# Swapping side chains on a nanobody against phosphoribosyl-ATP pyrophosphatase

The surface this nanobody covers is a patch of helices and an adjoining loop on phosphoribosyl-ATP pyrophosphatase from Leptospira interrogans serogroup Icterohaemorrhagiae serovar copenhageni. All structures and binding outcomes here are computed predictions, not laboratory measurements.

Target sequence: MEFLLQLENILKKRKQDLPDKSYTADLFRGGVDRILKKVGEEAGEVIIAAKNSDKKELTHEVADLLFHLQVLLVEQGLSLQEIVEELHKRHS

Starting binder: QVQLVESGGALVQPGGSLRLSCAASGFSIILAELRWYRQAPGKEREWVAGMDGPPGHTSYEDSVKGRFTISRDDARNTVYLQMNSLKPEDTAVYYCNVLENSDYWGQGTQVTVSS

The two are predicted to dock like this:
Amino acid sequence: MEFLLQLENILKKRKQDLPDKSYTADLFRGGVDRILKKVGEEAGEVIIAAKNSDKKELTHEVADLLFHLQVLLVEQGLSLQEIVEELHKRHS
Amino acid sequence: QVQLVESGGALVQPGGSLRLSCAASGFSIILAELRWYRQAPGKEREWVAGMDGPPGHTSYEDSVKGRFTISRDDARNTVYLQMNSLKPEDTAVYYCNVLENSDYWGQGTQVTVSS
Repeated sequence: MEFLLQLENILKKRKQDLPDKSYTADLFRGGVDRILKKVGEEAGEVIIAAKNSDKKELTHEVADLLFHLQVLLVEQGLSLQEIVEELHKRHS
Repeated sequence: QVQLVESGGALVQPGGSLRLSCAASGFSIILAELRWYRQAPGKEREWVAGMDGPPGHTSYEDSVKGRFTISRDDARNTVYLQMNSLKPEDTAVYYCNVLENSDYWGQGTQVTVSS
């Protein structure tokens, strides 16, 4: 969790600064539609990796998906803490 | 103290290979965006290759694509550039650039490709 919080802070800085020659900055320049496209693509890669029973490939693709989900959260002004709180809510 | 130290530059024949290294100290490269630039005599410094922290996406300048590979070793806190099928046009000083919170540069290492 501490690593993901550090990543969240870096992503916020990339959105603010938009440096050249940065994949992450390019995602923010492209806006929410570009970020959503990457989330969908990486989710598809996760499905393929899981069906292939390749733990190393699956770990790689899940990490990719998680990264792009964090980019989406930062783009939309949401935090990891808010997601954790949503998961803790009671359901009827 | 942040330091970046490049090494591995050498004189090599056309078609040869070299691996450049960039050792980082004073910070971890794991979240940093990693880049290699080069500057040939009389030319402006140009971007050659890049790698994001997470998720590790790589990108390359068109003239080196397929010949050069950027990589990293997080345990050694080191960035690499594997250079294959070297051409005289690749002759330059190669610089390591690391973007974390701040933008850091190494001193450069000379690569010379000559018959």

Residues are numbered sequentially along each chain, not by an antibody scheme. Swaps are always in the binder, whose binding loops are CDR1, CDR2 and CDR3. Each mutant is made from, and compared with, the running best, initially the starting binder.

1. In brief, what is the expected effect of p.Glu33Asn + p.Pro55Arg? In CDR1, Glu33 forms a salt bridge with target Arg14 and a hydrogen bond with Ser22. In CDR2, Pro55 rests against target Tyr23, Asp64 and Phe67. Result: binding is expected to diminish greatly. The mutant cannot be placed reliably on the target, so its contacts are unknown, and either swap could be responsible.

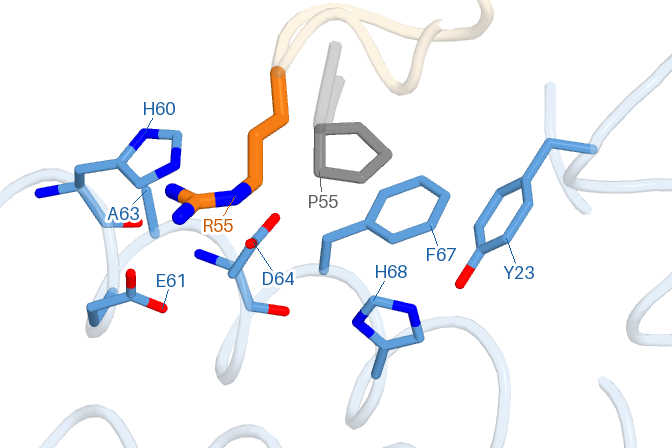
The p.Pro55Arg swap, overlaid on the earlier pose near target Tyr23, Asp64 and Phe67, with the old side chain gray, the new one orange and target residues blue. Throughout, dashed lines are the polar contacts of just the one model drawn; the text counts only contacts that most of the models share.

2. Does p.Pro55Leu + p.His57Tyr reduce affinity? Pro55 touches target Tyr23, Asp64 and Phe67, and its CDR2 neighbour His57 also touches Tyr23. Result: no, predicted affinity increases, and this becomes the running best. Leu55 and Tyr57 keep those partners, and Tyr57 adds a hydrogen bond to target Asp64. That bond, or leucine's fuller packing, may outweigh contacts lost elsewhere with target Phe3, Arg14 and the Tyr23 backbone.

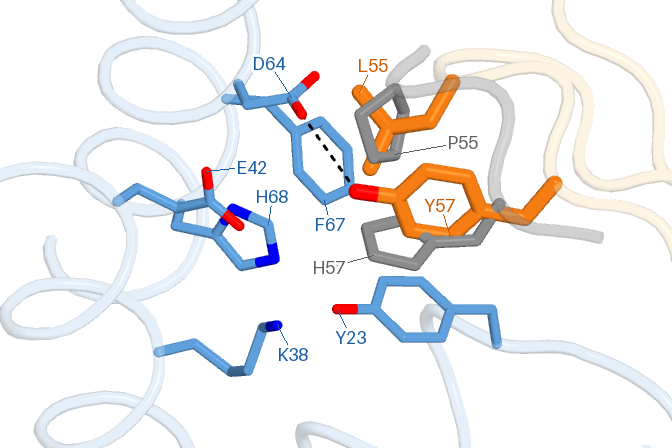
The p.Pro55Leu + p.His57Tyr swaps beside target Tyr23, Asp64 and Phe67.

3. How does p.Asn101Leu + p.Asp103Glu compare with the running best? In CDR3, Asn101 only grazes target Ile10 and Lys13, and Asp103 has no lasting contact. Result: it is predicted to bind better, and both swaps carry forward. Leu101 settles against target Ile10 and Lys13, and binder Glu100 now meets Ile10 too. Glu103 still has no steady partner, so nonpolar packing at 101 is the likelier cause, though it is not tested alone.

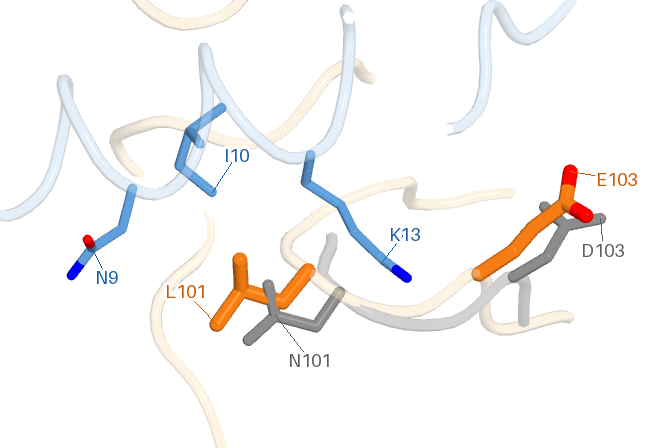
The p.Asn101Leu + p.Asp103Glu swaps with target Asn9, Ile10 and Lys13.

4. True or false: with p.Leu31Thr + p.Glu100Arg, binding falls below the running best? Leu31, in CDR1, lies against target Phe3, Gln6, Leu7 and Ile10. Glu100 touches target Ile10 and hydrogen-bonds through its backbone to Arg14. Result: true, modelled binding is weaker. Arg100 keeps both contacts, while Thr31 loses target Gln6 and Leu7. Small, polar threonine probably covers this largely hydrophobic patch poorly, although a positive charge near target Arg14 could also cost something.

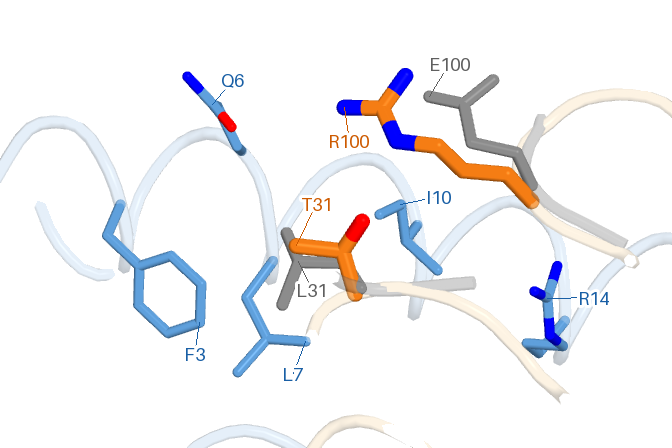
The p.Leu31Thr + p.Glu100Arg swaps near target Phe3, Leu7, Ile10 and Arg14.

5. Does p.Leu31Gly + p.Leu55Pro hurt binding? Leu31 covers the patch around target Leu7, and Leu55 meets target Tyr23, Asp64 and Phe67. Result: yes, predicted binding suffers badly. No dependable bound arrangement emerges. Removing one leucine side chain and reverting the other to proline plausibly weakens two hydrophobic anchors at once.

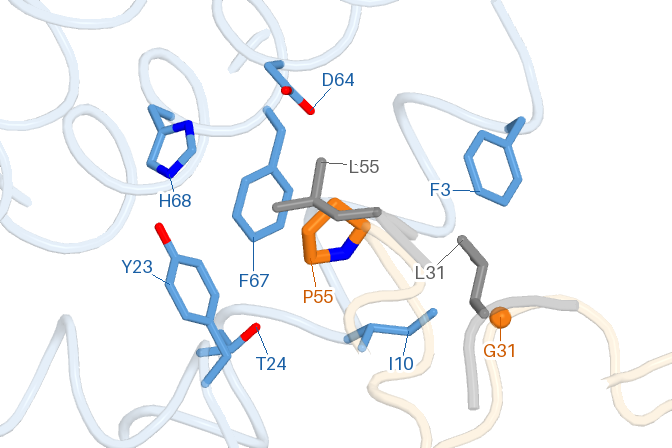
The p.Leu31Gly + p.Leu55Pro swaps with target Phe3, Ile10, Tyr23 and Phe67.

6. What effect is expected from p.Asp52Val + p.Leu101Val? Asp52, in CDR2, leans on target Tyr23, and Leu101 on target Ile10 and Lys13. Result: binding is expected to improve, making this the running best. Val52 keeps Tyr23, while Val101 keeps only Ile10. Binder Glu33 trades its Arg14 salt bridge for hydrogen bonds to target Thr24 and the backbone of Tyr23 and Thr24, and some packing on target Leu7 and Lys21 disappears. Removing the charge at 52 may let Glu33 settle there, but neither swap is isolated.

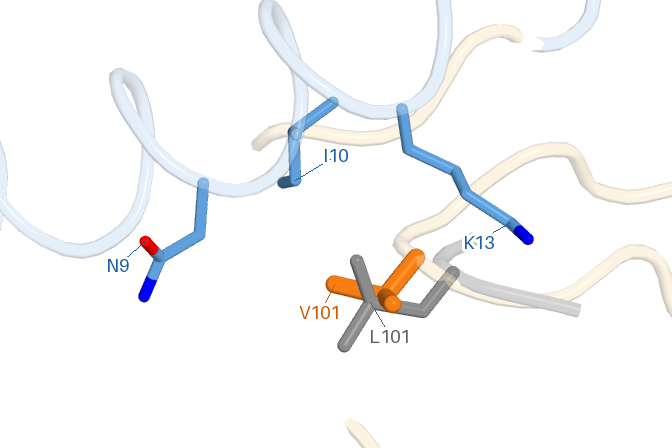
The p.Leu101Val swap beside target Asn9, Ile10 and Lys13.

7. Does p.Glu33Gln + p.Tyr57Arg lower affinity? Glu33 hydrogen-bonds to target Ser22, Tyr23 and Thr24. Tyr57 lies against target Tyr23 and, in the current model, bonds to Glu42. Result: yes, computed affinity drops sharply. The binder's position is too uncertain to assign contacts. Neutral glutamine may suit the target's backbone NH groups less well than a carboxylate, and arginine gives up an aromatic ring.

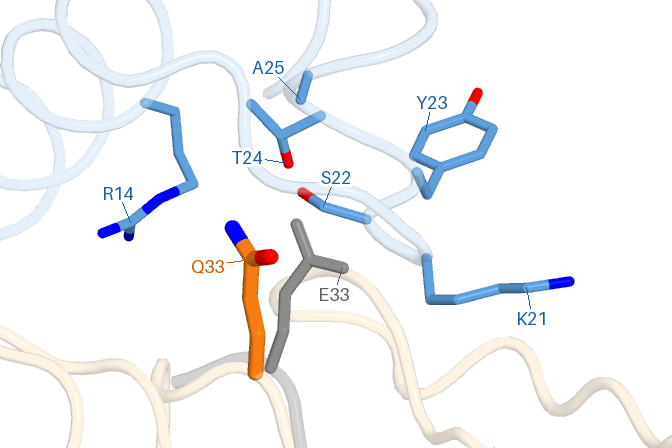
The p.Glu33Gln swap, overlaid on the earlier pose by target Ser22, Tyr23 and Thr24.

8. How does p.Arg35Gln + p.Tyr57Phe measure up? Arg35, in CDR1, hydrogen-bonds to the target loop's backbone at Asp20 and Lys21, while Tyr57 engages target Tyr23 and Glu42. Result: it is predicted to fall far short of the running best. Gln35 reaches only Lys21. Phe57 retains Tyr23 but lacks the hydroxyl that bonds to Glu42. Either missing hydrogen bond could explain the decline.

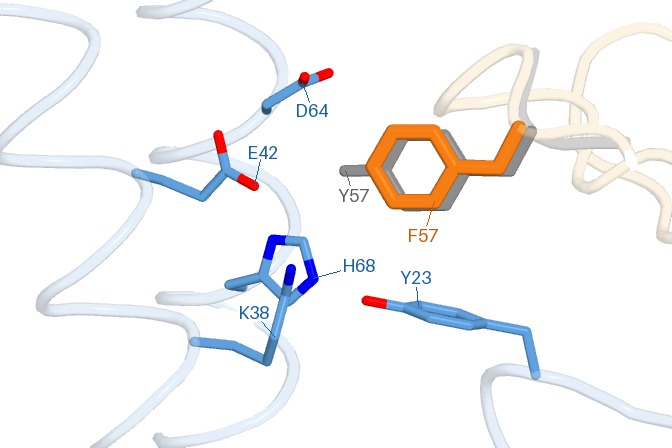
The p.Tyr57Phe swap near target Tyr23, Glu42 and Asp64.

9. True or false: p.Leu31Phe + p.Tyr57Asn binds less well than the running best? Leu31 contacts target Phe3, Gln6, Leu7 and Ile10, and Tyr57 contacts target Tyr23 and Glu42. Result: true, by a wide predicted margin. Phe31 keeps all of leucine's partners, whereas Asn57 holds none steadily and binder Val101 leaves target Ile10. The loss at 57 seems the likelier cause, though phenylalanine's bulk may contribute.

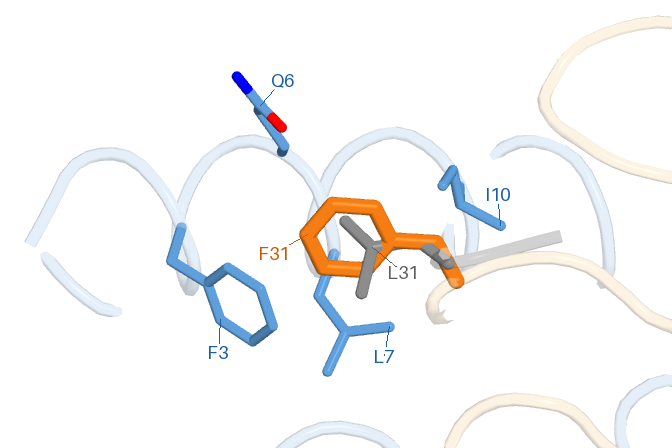
The p.Leu31Phe swap against target Phe3, Gln6, Leu7 and Ile10.

10. Does p.Arg35His + p.Leu55Thr harm binding? Arg35 bonds to the backbone of target Asp20 and Lys21. Leu55 currently touches target Tyr23, Asp64, Phe67 and His68. Result: yes, modelled binding weakens. His35 contacts only Lys21, and Thr55 only Phe67. Both replacements probably lack the necessary reach, and new packing by binder Glu33 and Tyr57 does not appear to compensate.

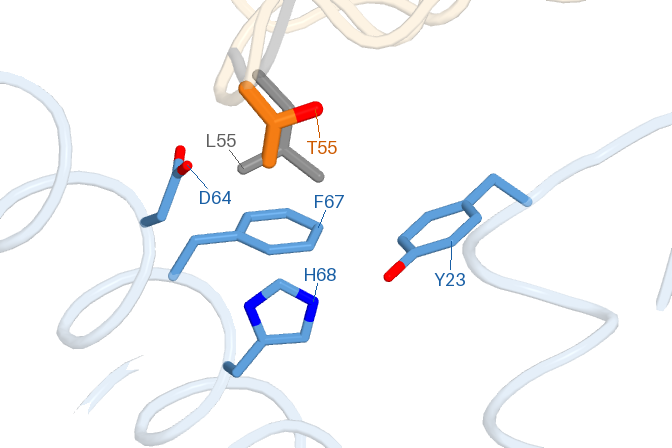
The p.Leu55Thr swap among target Tyr23, Asp64, Phe67 and His68.

11. Briefly, what should p.Leu31Val + p.Val101Glu do to binding? Leu31 spans target Phe3, Gln6, Leu7 and Ile10, sharing the last with binder Val101. Result: binding is expected to diminish. Val31 misses Leu7, while Glu101 touches target Ile10 and Lys13 without forming a salt bridge. Valine may be too short at 31, and a charge beside Ile10 may also be unfavorable.

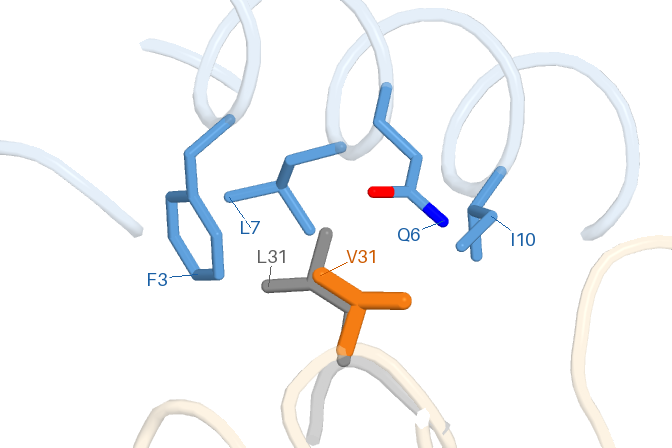
The p.Leu31Val swap facing target Phe3, Gln6, Leu7 and Ile10.

12. Is affinity reduced by p.Glu33Asn + p.Val101Thr? Glu33 bonds to target Ser22, Tyr23 and Thr24, and Val101 rests on target Ile10. Result: yes, predicted affinity falls steeply. No trustworthy placement is found, just as in mutant 1. Their shared swap casts suspicion on Asn33, which is shorter than glutamate and uncharged.

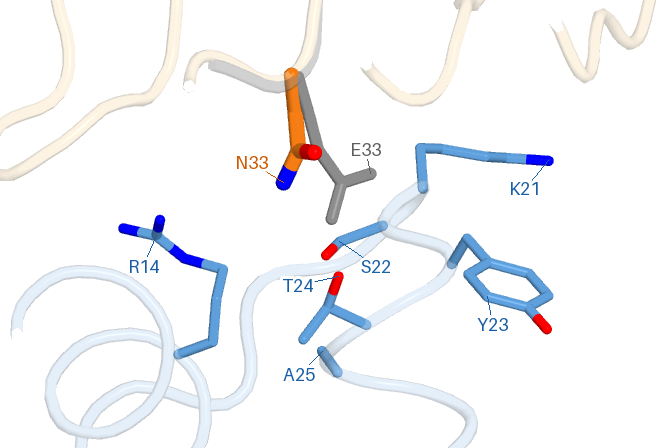
The p.Glu33Asn swap, overlaid on the earlier pose near target Arg14, Ser22 and Thr24.

13. How does p.Leu55Val + p.Tyr57Pro fare against the running best? Leu55 meets target Tyr23, Asp64, Phe67 and His68, and Tyr57 meets target Tyr23 and Glu42. Result: it is predicted to perform far worse. Val55 gains target Ala63 but loses Tyr23 and His68, and Pro57 keeps only Tyr23. Elsewhere, bonds to target Arg14 return, while Glu33 loses the target's Thr24 backbone and CDR3 leaves Ile10. Smaller CDR2 side chains may therefore unsettle the wider interface.

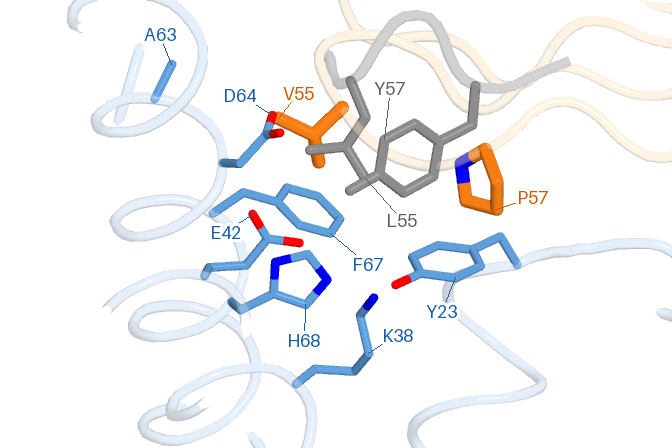
The p.Leu55Val + p.Tyr57Pro swaps with target Tyr23, Glu42, Ala63 and Phe67.

14. True or false: p.Leu31Val + p.Glu100Ile weakens binding? Leu31 covers target Phe3, Gln6, Leu7 and Ile10, while Glu100 touches target Ile10 and bonds through its backbone to Arg14. Result: true, computed binding is poorer. Val31 again misses Leu7. Ile100 keeps the backbone bond, but both it and binder Val101 lose Ile10. Thinner coverage of this helix is a plausible cause.

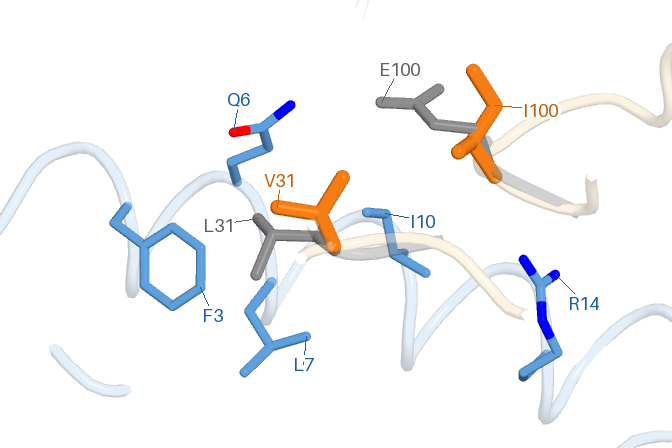
The p.Leu31Val + p.Glu100Ile swaps beside target Leu7, Ile10 and Arg14.

15. Does p.Pro54Glu + p.Leu55Pro impair binding? In CDR2, Pro54 touches target Phe67, and Leu55 touches target Tyr23, Asp64, Phe67 and His68. Result: yes, predicted binding declines. Both new residues merely brush target His60, and CDR3 loses Ile10. The vacated aromatic patch probably costs more than is recovered through new contacts with target Arg14 and His68.

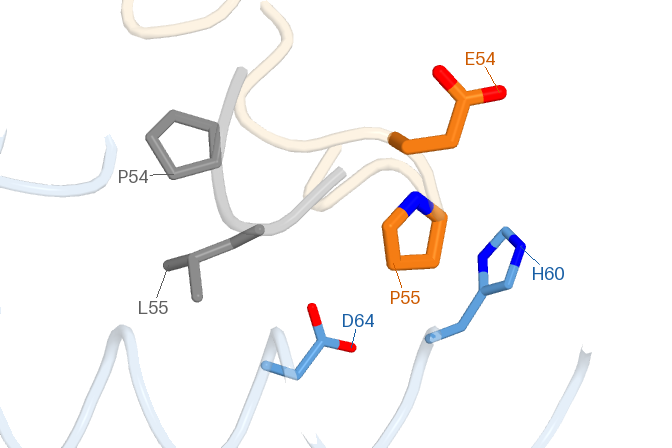
The p.Pro54Glu + p.Leu55Pro swaps near target His60 and Asp64, with the old binder overlaid on the new pose.

16. What is the expected effect of p.Glu33Asp + p.Leu55Pro? Glu33 bonds to target Ser22, Tyr23 and Thr24, and Leu55 occupies the patch around target Tyr23 and Phe67. Result: binding is expected to weaken greatly. Asp33 keeps Ser22 and forms a salt bridge with target Arg14, but loses Tyr23 and Thr24. Pro55 retains only Phe67, and binder Val101 leaves Ile10, although binder Arg35 and Pro54 gain packing. Charge without length may be insufficient at 33, but the proline could share the blame.

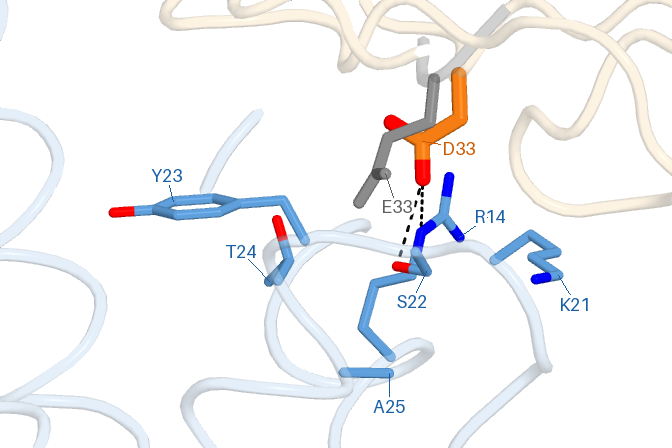
The p.Glu33Asp swap near target Arg14, Ser22, Tyr23 and Thr24.

The overall best is mutant 6, which carries p.Asp52Val + p.Pro55Leu + p.His57Tyr + p.Asn101Val + p.Asp103Glu relative to the start. It is predicted to bind far better than the starting binder, and its interface is modelled with confidence.

Final binder: QVQLVESGGALVQPGGSLRLSCAASGFSIILAELRWYRQAPGKEREWVAGMVGPLGYTSYEDSVKGRFTISRDDARNTVYLQMNSLKPEDTAVYYCNVLEVSEYWGQGTQVTVSS

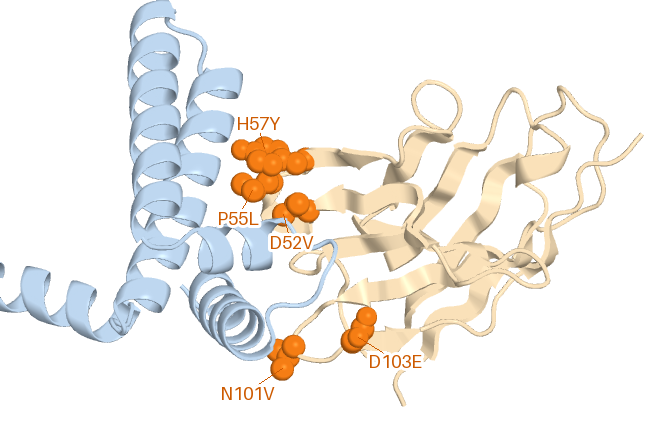
The whole final complex, with the target pale blue, the binder pale orange and side chains that differ from the start as orange spheres.

Because every mutant pairs two swaps, preferences at single positions are inferences. The predictions favor a binder that covers two largely hydrophobic patches. Binder Leu31, supported by Ile30, Glu100 and Val101, covers the target helix bearing Phe3, Leu7 and Ile10. Nonpolar Val52, Pro54 and Leu55 cover the region around target Tyr23 and Phe67.

They also favor polar side chains with enough reach: glutamate at 33 for target Ser22 through Thr24, arginine at 35 for the target loop's backbone, and tyrosine at 57, with its ring on target Tyr23 and its hydroxyl by an acidic partner. On this evidence, avoid shrinking binder Leu31 or Leu55, shortening or neutralizing Glu33, shortening Arg35, and stripping Tyr57 of its ring or hydroxyl.